# Ranking nanobody variants against a viral A-type inclusion protein

The target is a viral A-type inclusion protein, or possibly one domain of it: MKQQYLIITLAGLLLASCSNHKAQEKDAMNEVIKVHDVAMEKSEQVVKNNILLDSLIKTKAVDSATASNVTQNLSAADKAMEDWMHQFEVEHEGKSHDETMQYMADQKTQIEKVNKQLDAAINQSNQYLSTQKK

The starting nanobody, numbered sequentially along its chain, is: QGQLVESGGGLVQPGGSLRLSCADAGSFVTFDAMAWYRQAPGKERELVARIYWSGSTKYADFVKGRFTISRDNAKSTLYLQMNSLKPEDTAMYYCAREGPRRGLFERYWGQGTRVTVSA

Backbone model:
């Protein structure tokens, strides 16, 4: 009777531990996706700014030489987002809990860097455009 | 190759409600955002609401809390609950899948479902 209670209790603790691991993995992935969703909205602004600058360069409303670094940074930020989305893996079949958590932490760091790169490109292009008004 | 199919449009009186659905016939699940757009006769297509993979949402100012966007990722289905409908909500409503690709923000459109709000 005591040994049956110990076996049942130990099995219950093992099942609860596995459930906690899957919840932690889901939460870690959800944090990565939240940063991705913020970055995706910024990607739209990056594309809009790049299209506007390309038009201004073609109509000679701005000098192409002074705009070159700005357009290059917009394109690089857009490519960084595309590259990250291409390599991010949703499924982790066959990976341990520790491997999955480490992967999600690394991916969160990577998408946070992309997000900052998008911000920097947006801020630079907005600042440049404001100096070209009048 | 997914194809988006909208449904749930119809004729409704002012103050009424409709629930639009959009099924992704291609059955692909991606990190793309999903959105509802509308186009009234003689006007340009405009964003109504967007929902991201996480469930975060963005609404156009004219929605003013009357509409709710949601998604069921397991069923690849997008919803728009429309309450307190007004005659100015009369339009063709389109489901869209959106994401950055190859330096462009790409949109994939459905065929639309018609919503008519009239006294």
């Amino acid at each position: 009777m005591k040994q049956q209670y110990l076996i049942i209790t130990l099995a219950g603790l093992l099942l609860a531990s596995c459930s906690n691991h899957k919840a932690q993995e889901k939460d870690a992935m959800n944090e990565v996706i939240k940063v991705h969703d913020v970055a995706m909205e910024k990607s739209e602004q990056v594309v809009k700014n790049n299209i506007l600058l390309d038009s201004l360069i073609k109509t000679k409303a701005v000098d192409s030489a002074t705009a070159s670094n700005v357009t290059q940074n917009l394109s690089a930020a857009d490519k960084a987002m595309e590259d990250w989305m291409h390599q991010f893996e949703v499924e982790h079949e066959g990976k341990s809990h520790d491997e999955t958590m480490q992967y999600m932490a690394d991916q969160k760091t990577q998408i946070e860097k992309v997000n900052k790169q998008l911000d920097a490109a947006i801020n630079q292009s907005n600042q440049y455009l404001s100096t070209q008004k009048k | 190759q997914g194809q988006l199919v909208e449904s749930g449009g119809g004729l409704v009186q002012p103050g009424g409600s409709l629930r639009l659905s959009c099924a992704d016939a291609g059955s692909f699940v991606t990190f793309d955002a999903m959105a509802w757009y509308r186009q009234a006769p003689g006007k340009e297509r405009e964003l109504v609401a967007r929902i991201y993979w996480s469930g975060s949402t963005k609404y156009a100012d004219f929605v003013k809390g009357r509409f709710t966007i949601s998604r069921d990722n397991a069923k690849s289905t997008l919803y728009l609950q429309m309450n307190s409908l007004k005659p100015e909500d009369t339009a063709m409503y389109y489901c869209a899948r959106e994401g950055p690709r190859r330096g462009l923000f790409e949109r994939y459109w459905g065929q639309g479902t018609r919503v008519t709000v009239s006294a």

All structures here are computer models, and the binding outcomes are predictions drawn from them rather than measurements.

Round 1. Consider P100W, which is predicted to worsen binding relative to the starting design, our first reference. Pro100, in the binder's CDR3 loop, rests against the target's helical residues Met40, Ser43 and Met85. With tryptophan there, the binder has no reliable modeled placement. The likely reading is that a compact, rigid residue fits where a large ring does not.

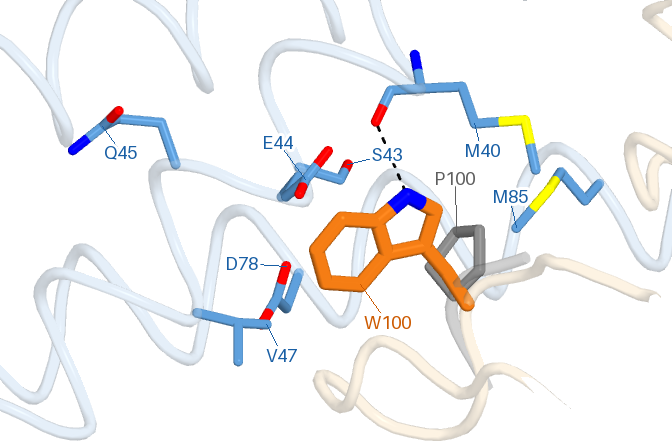
P100W is shown with the old side chain in gray, the new one in orange, and target residues including Met40, Ser43 and Met85 in blue. Throughout, dashed lines are the polar contacts of just the one model drawn; a bond that most other predictions lack is treated as absent in the text.

Round 2. Under R50S, the interface is expected to become weaker. Arg50 in CDR2 forms a salt bridge with the target's Glu44, while the serine variant cannot be positioned with confidence. Serine is short and neutral, so it probably cannot replace that charge pairing. Arg50 stays.

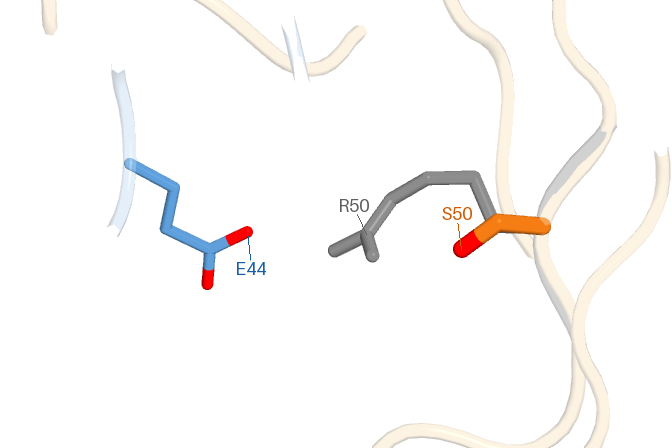
R50S is laid onto the reference's pose, with target Glu44 drawn.

Round 3. Carrying R101N, the binder is predicted to bind worse than the reference. Arg101 in CDR3 only grazes the target's Glu82, yet asparagine leaves the binding geometry uncertain. So faint a contact does not explain the loss. The reference is unchanged.

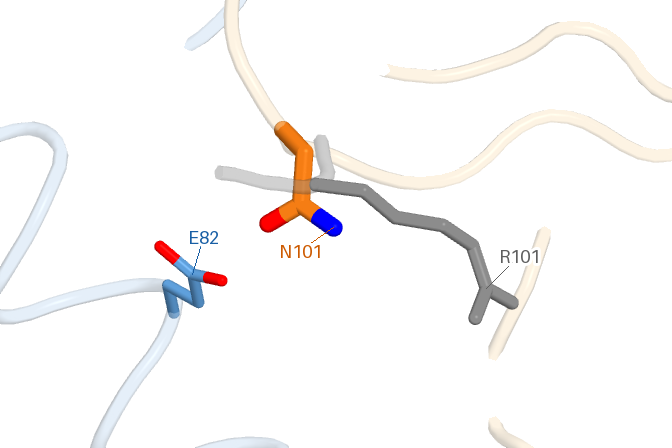
R101N is shown with target Glu82.

Round 4. Engineered into the reference, the R101F mutation roughly preserves predicted binding. Phe101 finds no lasting partner on the target. The binder's Gly103 shifts its backbone hydrogen bond from target Asp78 to Glu82, Trp53 loses its backbone bond to target Asp37, and Pro100 leaves target Ser43. A positive charge at position 101 thus seems dispensable, although the asparagine result suggests that the loop is sensitive to what sits there. The mutation is not kept.

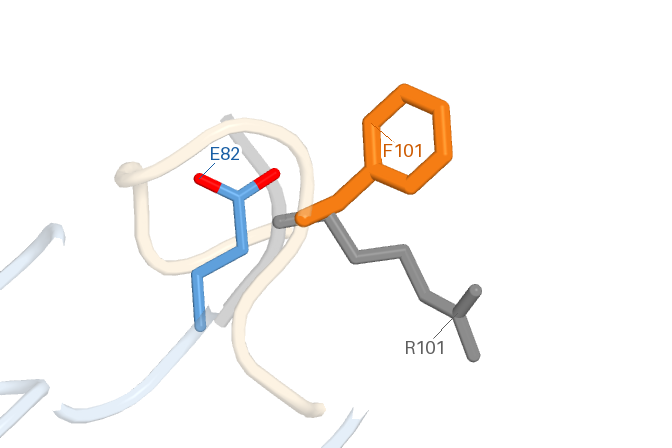
R101F is shown with target Glu82.

Round 5. The binder bearing D32N is predicted to engage the target about as tightly as the reference does. Either residue at this CDR1 position just brushes the target's Met40 and Met85. Removing the charge while keeping the shape appears to matter little, and Asp32 is retained.

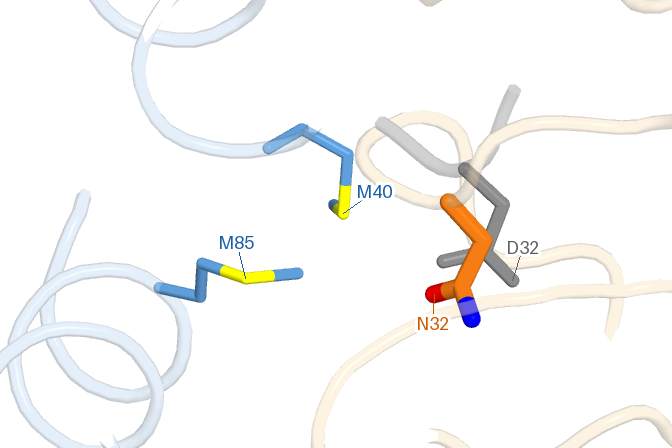
D32N is shown with target Met40 and Met85.

Round 6. Consider S54N, which tends to worsen binding in the models. Ser54 in CDR2 holds the target's Asp37 through both backbone and side-chain hydrogen bonding, whereas the variant yields no dependable complex. Asparagine can also donate hydrogen bonds, but its larger amide may not suit the spacing that a small hydroxyl does. Ser54 stays.

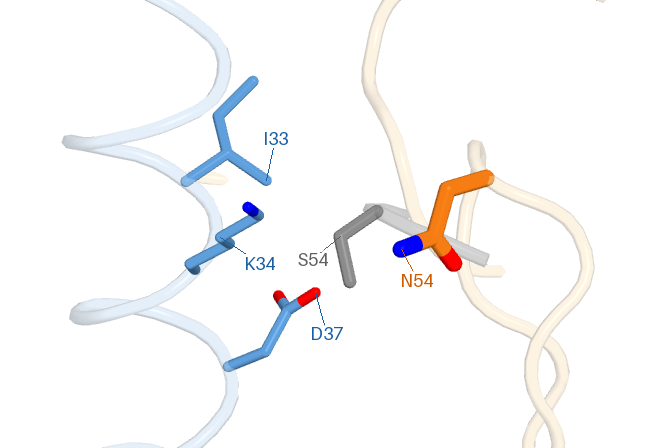
S54N is shown with target Ile33, Lys34 and Asp37.

Round 7. Under P100F, the modeled interface becomes weaker. Proline's packing against target Met40, Ser43 and Met85 gives way to an uncertain arrangement, as it does with tryptophan. Both aromatics may crowd the site or remove a backbone constraint that shapes CDR3. The reference keeps Pro100.

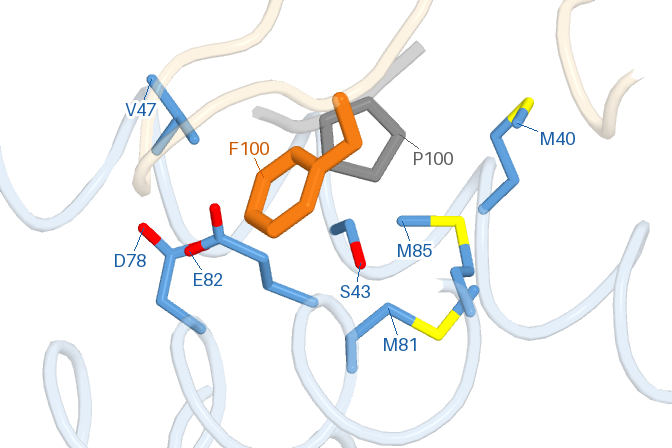
P100F is shown with target residues including Met40, Ser43, Met81 and Met85.

Round 8. Carrying F105W, the binder is predicted to bind far better than the reference. Phe105 in CDR3 lies against the target's Met40 and Glu44, and Trp105 keeps these contacts while also reaching Ser43. The broader indole ring plausibly covers this helical surface more fully. This variant becomes the reference.

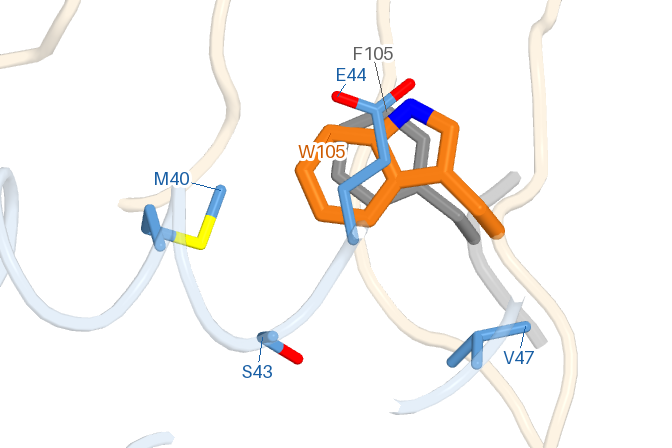
F105W is shown with target Met40, Ser43, Glu44 and Val47.

Round 9. Engineered into the new reference, the R50D mutation greatly loosens predicted binding. The arginine that pairs with target Glu44 becomes an acid, and no trustworthy pose emerges. Attraction probably turns into repulsion between like charges. The mutation is dropped.

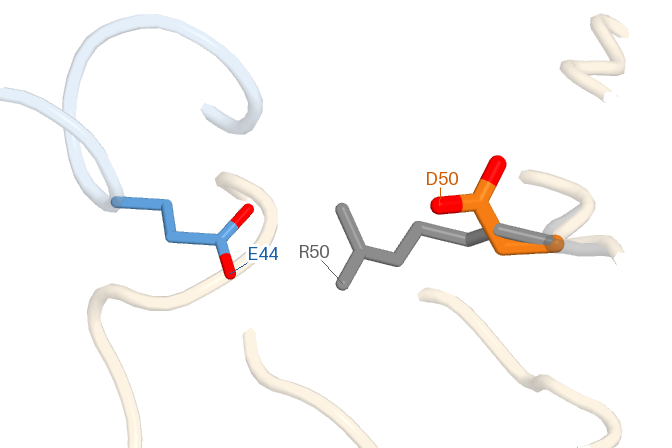
R50D is laid onto the reference's pose, with target Glu44 drawn.

Round 10. The binder bearing Y52K is expected to engage the target far less tightly than the reference does. Tyr52 in CDR2 lies across the target's Asp37, Met40 and Glu41, while the lysine variant has no well-defined placement. A positive charge might look attractive beside these acids, but the result suggests that the flat packing surface of the ring matters more. Tyr52 stays.

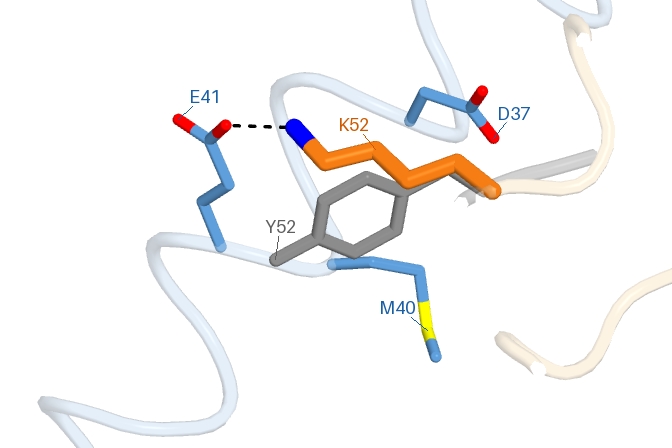
Y52K is shown with target Asp37, Met40 and Glu41.

Round 11. Consider R50L, which is predicted to worsen binding. The salt bridge to target Glu44 disappears, and leucine makes no consistent contact in its place. Small polar, acidic and hydrophobic replacements all fall short, which points to a need for arginine's charge and reach. Arg50 is retained.

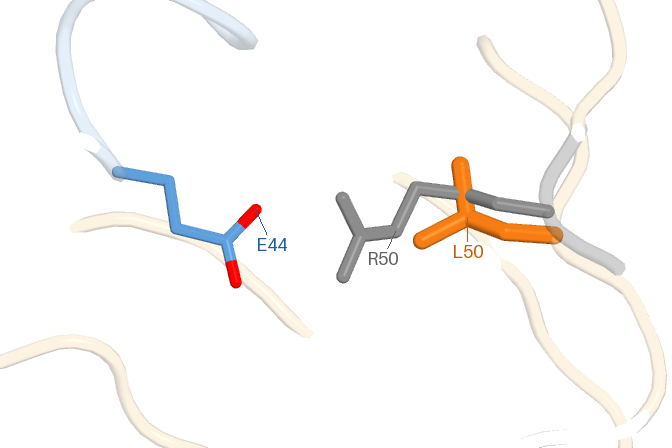
R50L is shown with target Glu44.

Round 12. Under S56Y, the interface is expected to become weaker. Ser56 in CDR2 only skims the target's Asp37, and tyrosine makes similarly glancing contact with Asp37 and Glu41. The added bulk gains no firm packing, though the contacts do not show why it does harm. The reference keeps Ser56.

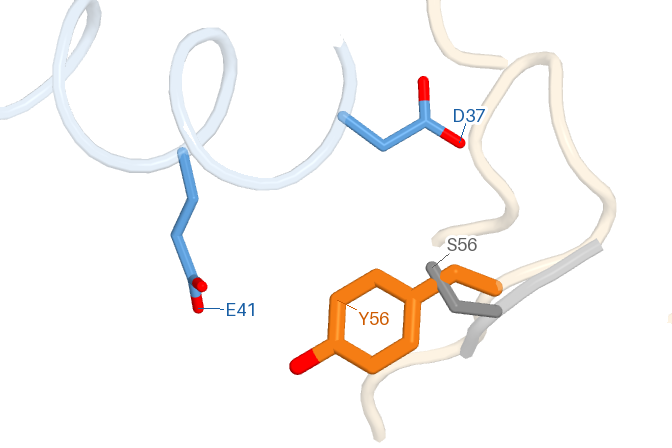
S56Y is shown with target Asp37 and Glu41.

Round 13. Carrying F31L, the binder is computed to bind better than the reference. In that reference, Phe31 of CDR1 makes a backbone hydrogen bond to the target's His36 and sits against Met85, Phe88 and Val90. Leu31 instead packs with His36, Trp84 and Phe88, while the binder's Trp53 loses contact with target His36 and Phe88. A smaller hydrophobic side chain may settle more easily among these rings, but the mix of gained and lost contacts leaves the cause open. F31L joins F105W in the reference.

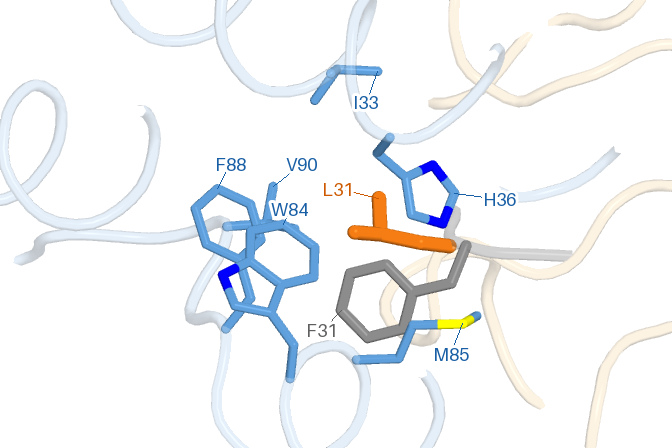
F31L is shown with target residues including His36, Trp84, Met85, Phe88 and Val90.

Round 14. Engineered into this reference, the W53L mutation tightens predicted binding. Position 53 in CDR2 leans on the target's Ile33 both before and after, and the binder's Leu31 now also reaches target Met85. Leucine seems sufficient for the aliphatic contact, and its smaller size may let CDR1 seat better. The mutation is carried forward.

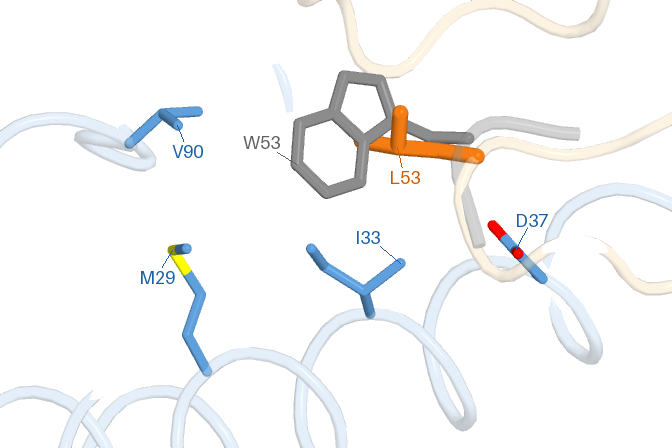
W53L is shown with target Met29, Ile33, Asp37 and Val90.

Round 15. The binder bearing R102G is predicted to engage the target about as tightly as the reference does. Arginine and glycine at this CDR3 position both make a backbone hydrogen bond to the target's Glu82, so the side chain probably contributes little. With no clear gain, Arg102 stays.

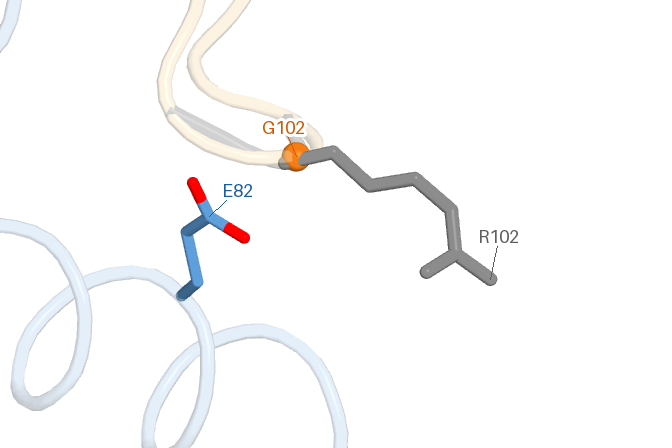
R102G is shown with target Glu82.

Round 16. Consider W105F, which greatly worsens binding in the models. Phenylalanine still meets the target's Met40, Ser43 and Glu44 and even adds Val47, while the binder's Gly103 moves its backbone hydrogen bond from target Glu82 to Asp78. The contacts alone do not explain so large a loss, and they caution against crediting Ser43 for the gain in round 8. The indole's greater area, or its effect on how the loop sits, is a likelier cause. Trp105 is kept.

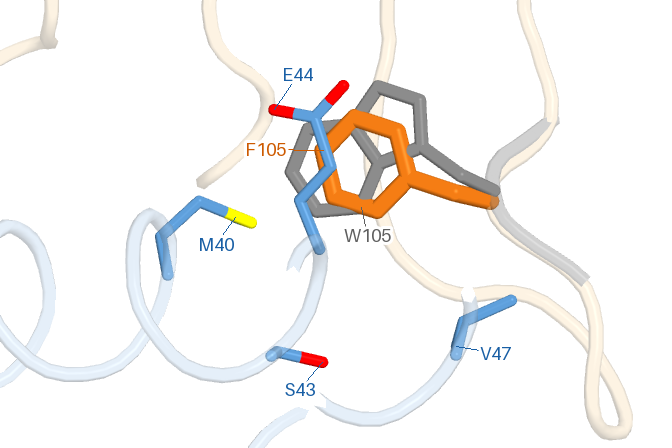
W105F is shown with target Met40, Ser43, Glu44 and Val47.

The best design of the series carries F31L+W53L+F105W, has a confidently modeled interface, and is predicted to bind far better than the start: QGQLVESGGGLVQPGGSLRLSCADAGSFVTLDAMAWYRQAPGKERELVARIYLSGSTKYADFVKGRFTISRDNAKSTLYLQMNSLKPEDTAMYYCAREGPRRGLWERYWGQGTRVTVSA

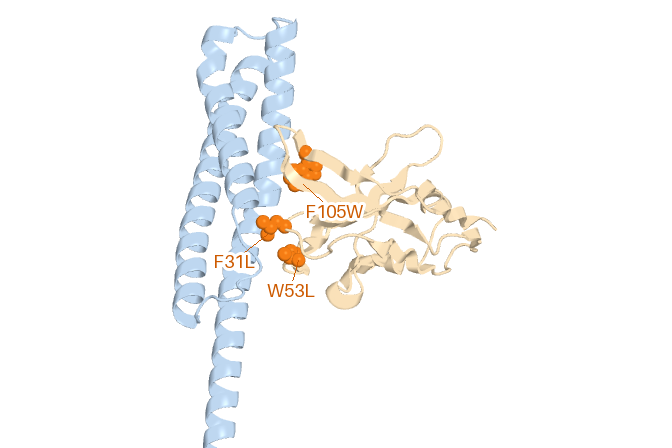
The whole final complex is shown with the target in pale blue, the binder in pale orange, and the side chains changed by F31L+W53L+F105W as orange spheres.

Against this target, the predictions favor a binder that combines polar partners for an acidic helical face with well-sized hydrophobic packing. On the polar side, the binder's Arg50 and Arg107 form salt bridges with target Glu44, although only Arg50 is tested by mutation. The small hydroxyl of Ser54 suits target Asp37, and binder positions 102 and 103 hold target Glu82 through backbone hydrogen bonds.

Around target Met40, the models prefer tyrosine at binder position 52, compact proline at 100 and, for the largest predicted gain, tryptophan at 105. Larger is not always better. Leucine is favored over phenylalanine at 31, against target His36, Met85 and Phe88. With Leu31 in place, leucine is also favored over tryptophan at 53, against target Ile33.

The predictions argue against removing or reversing the charge at binder position 50, and against lysine at 52, asparagine at 54 or 101, tyrosine at 56, aromatic rings at 100 and phenylalanine at 105. D32N, R101F and R102G each appear tolerated but offer no clear predicted advantage.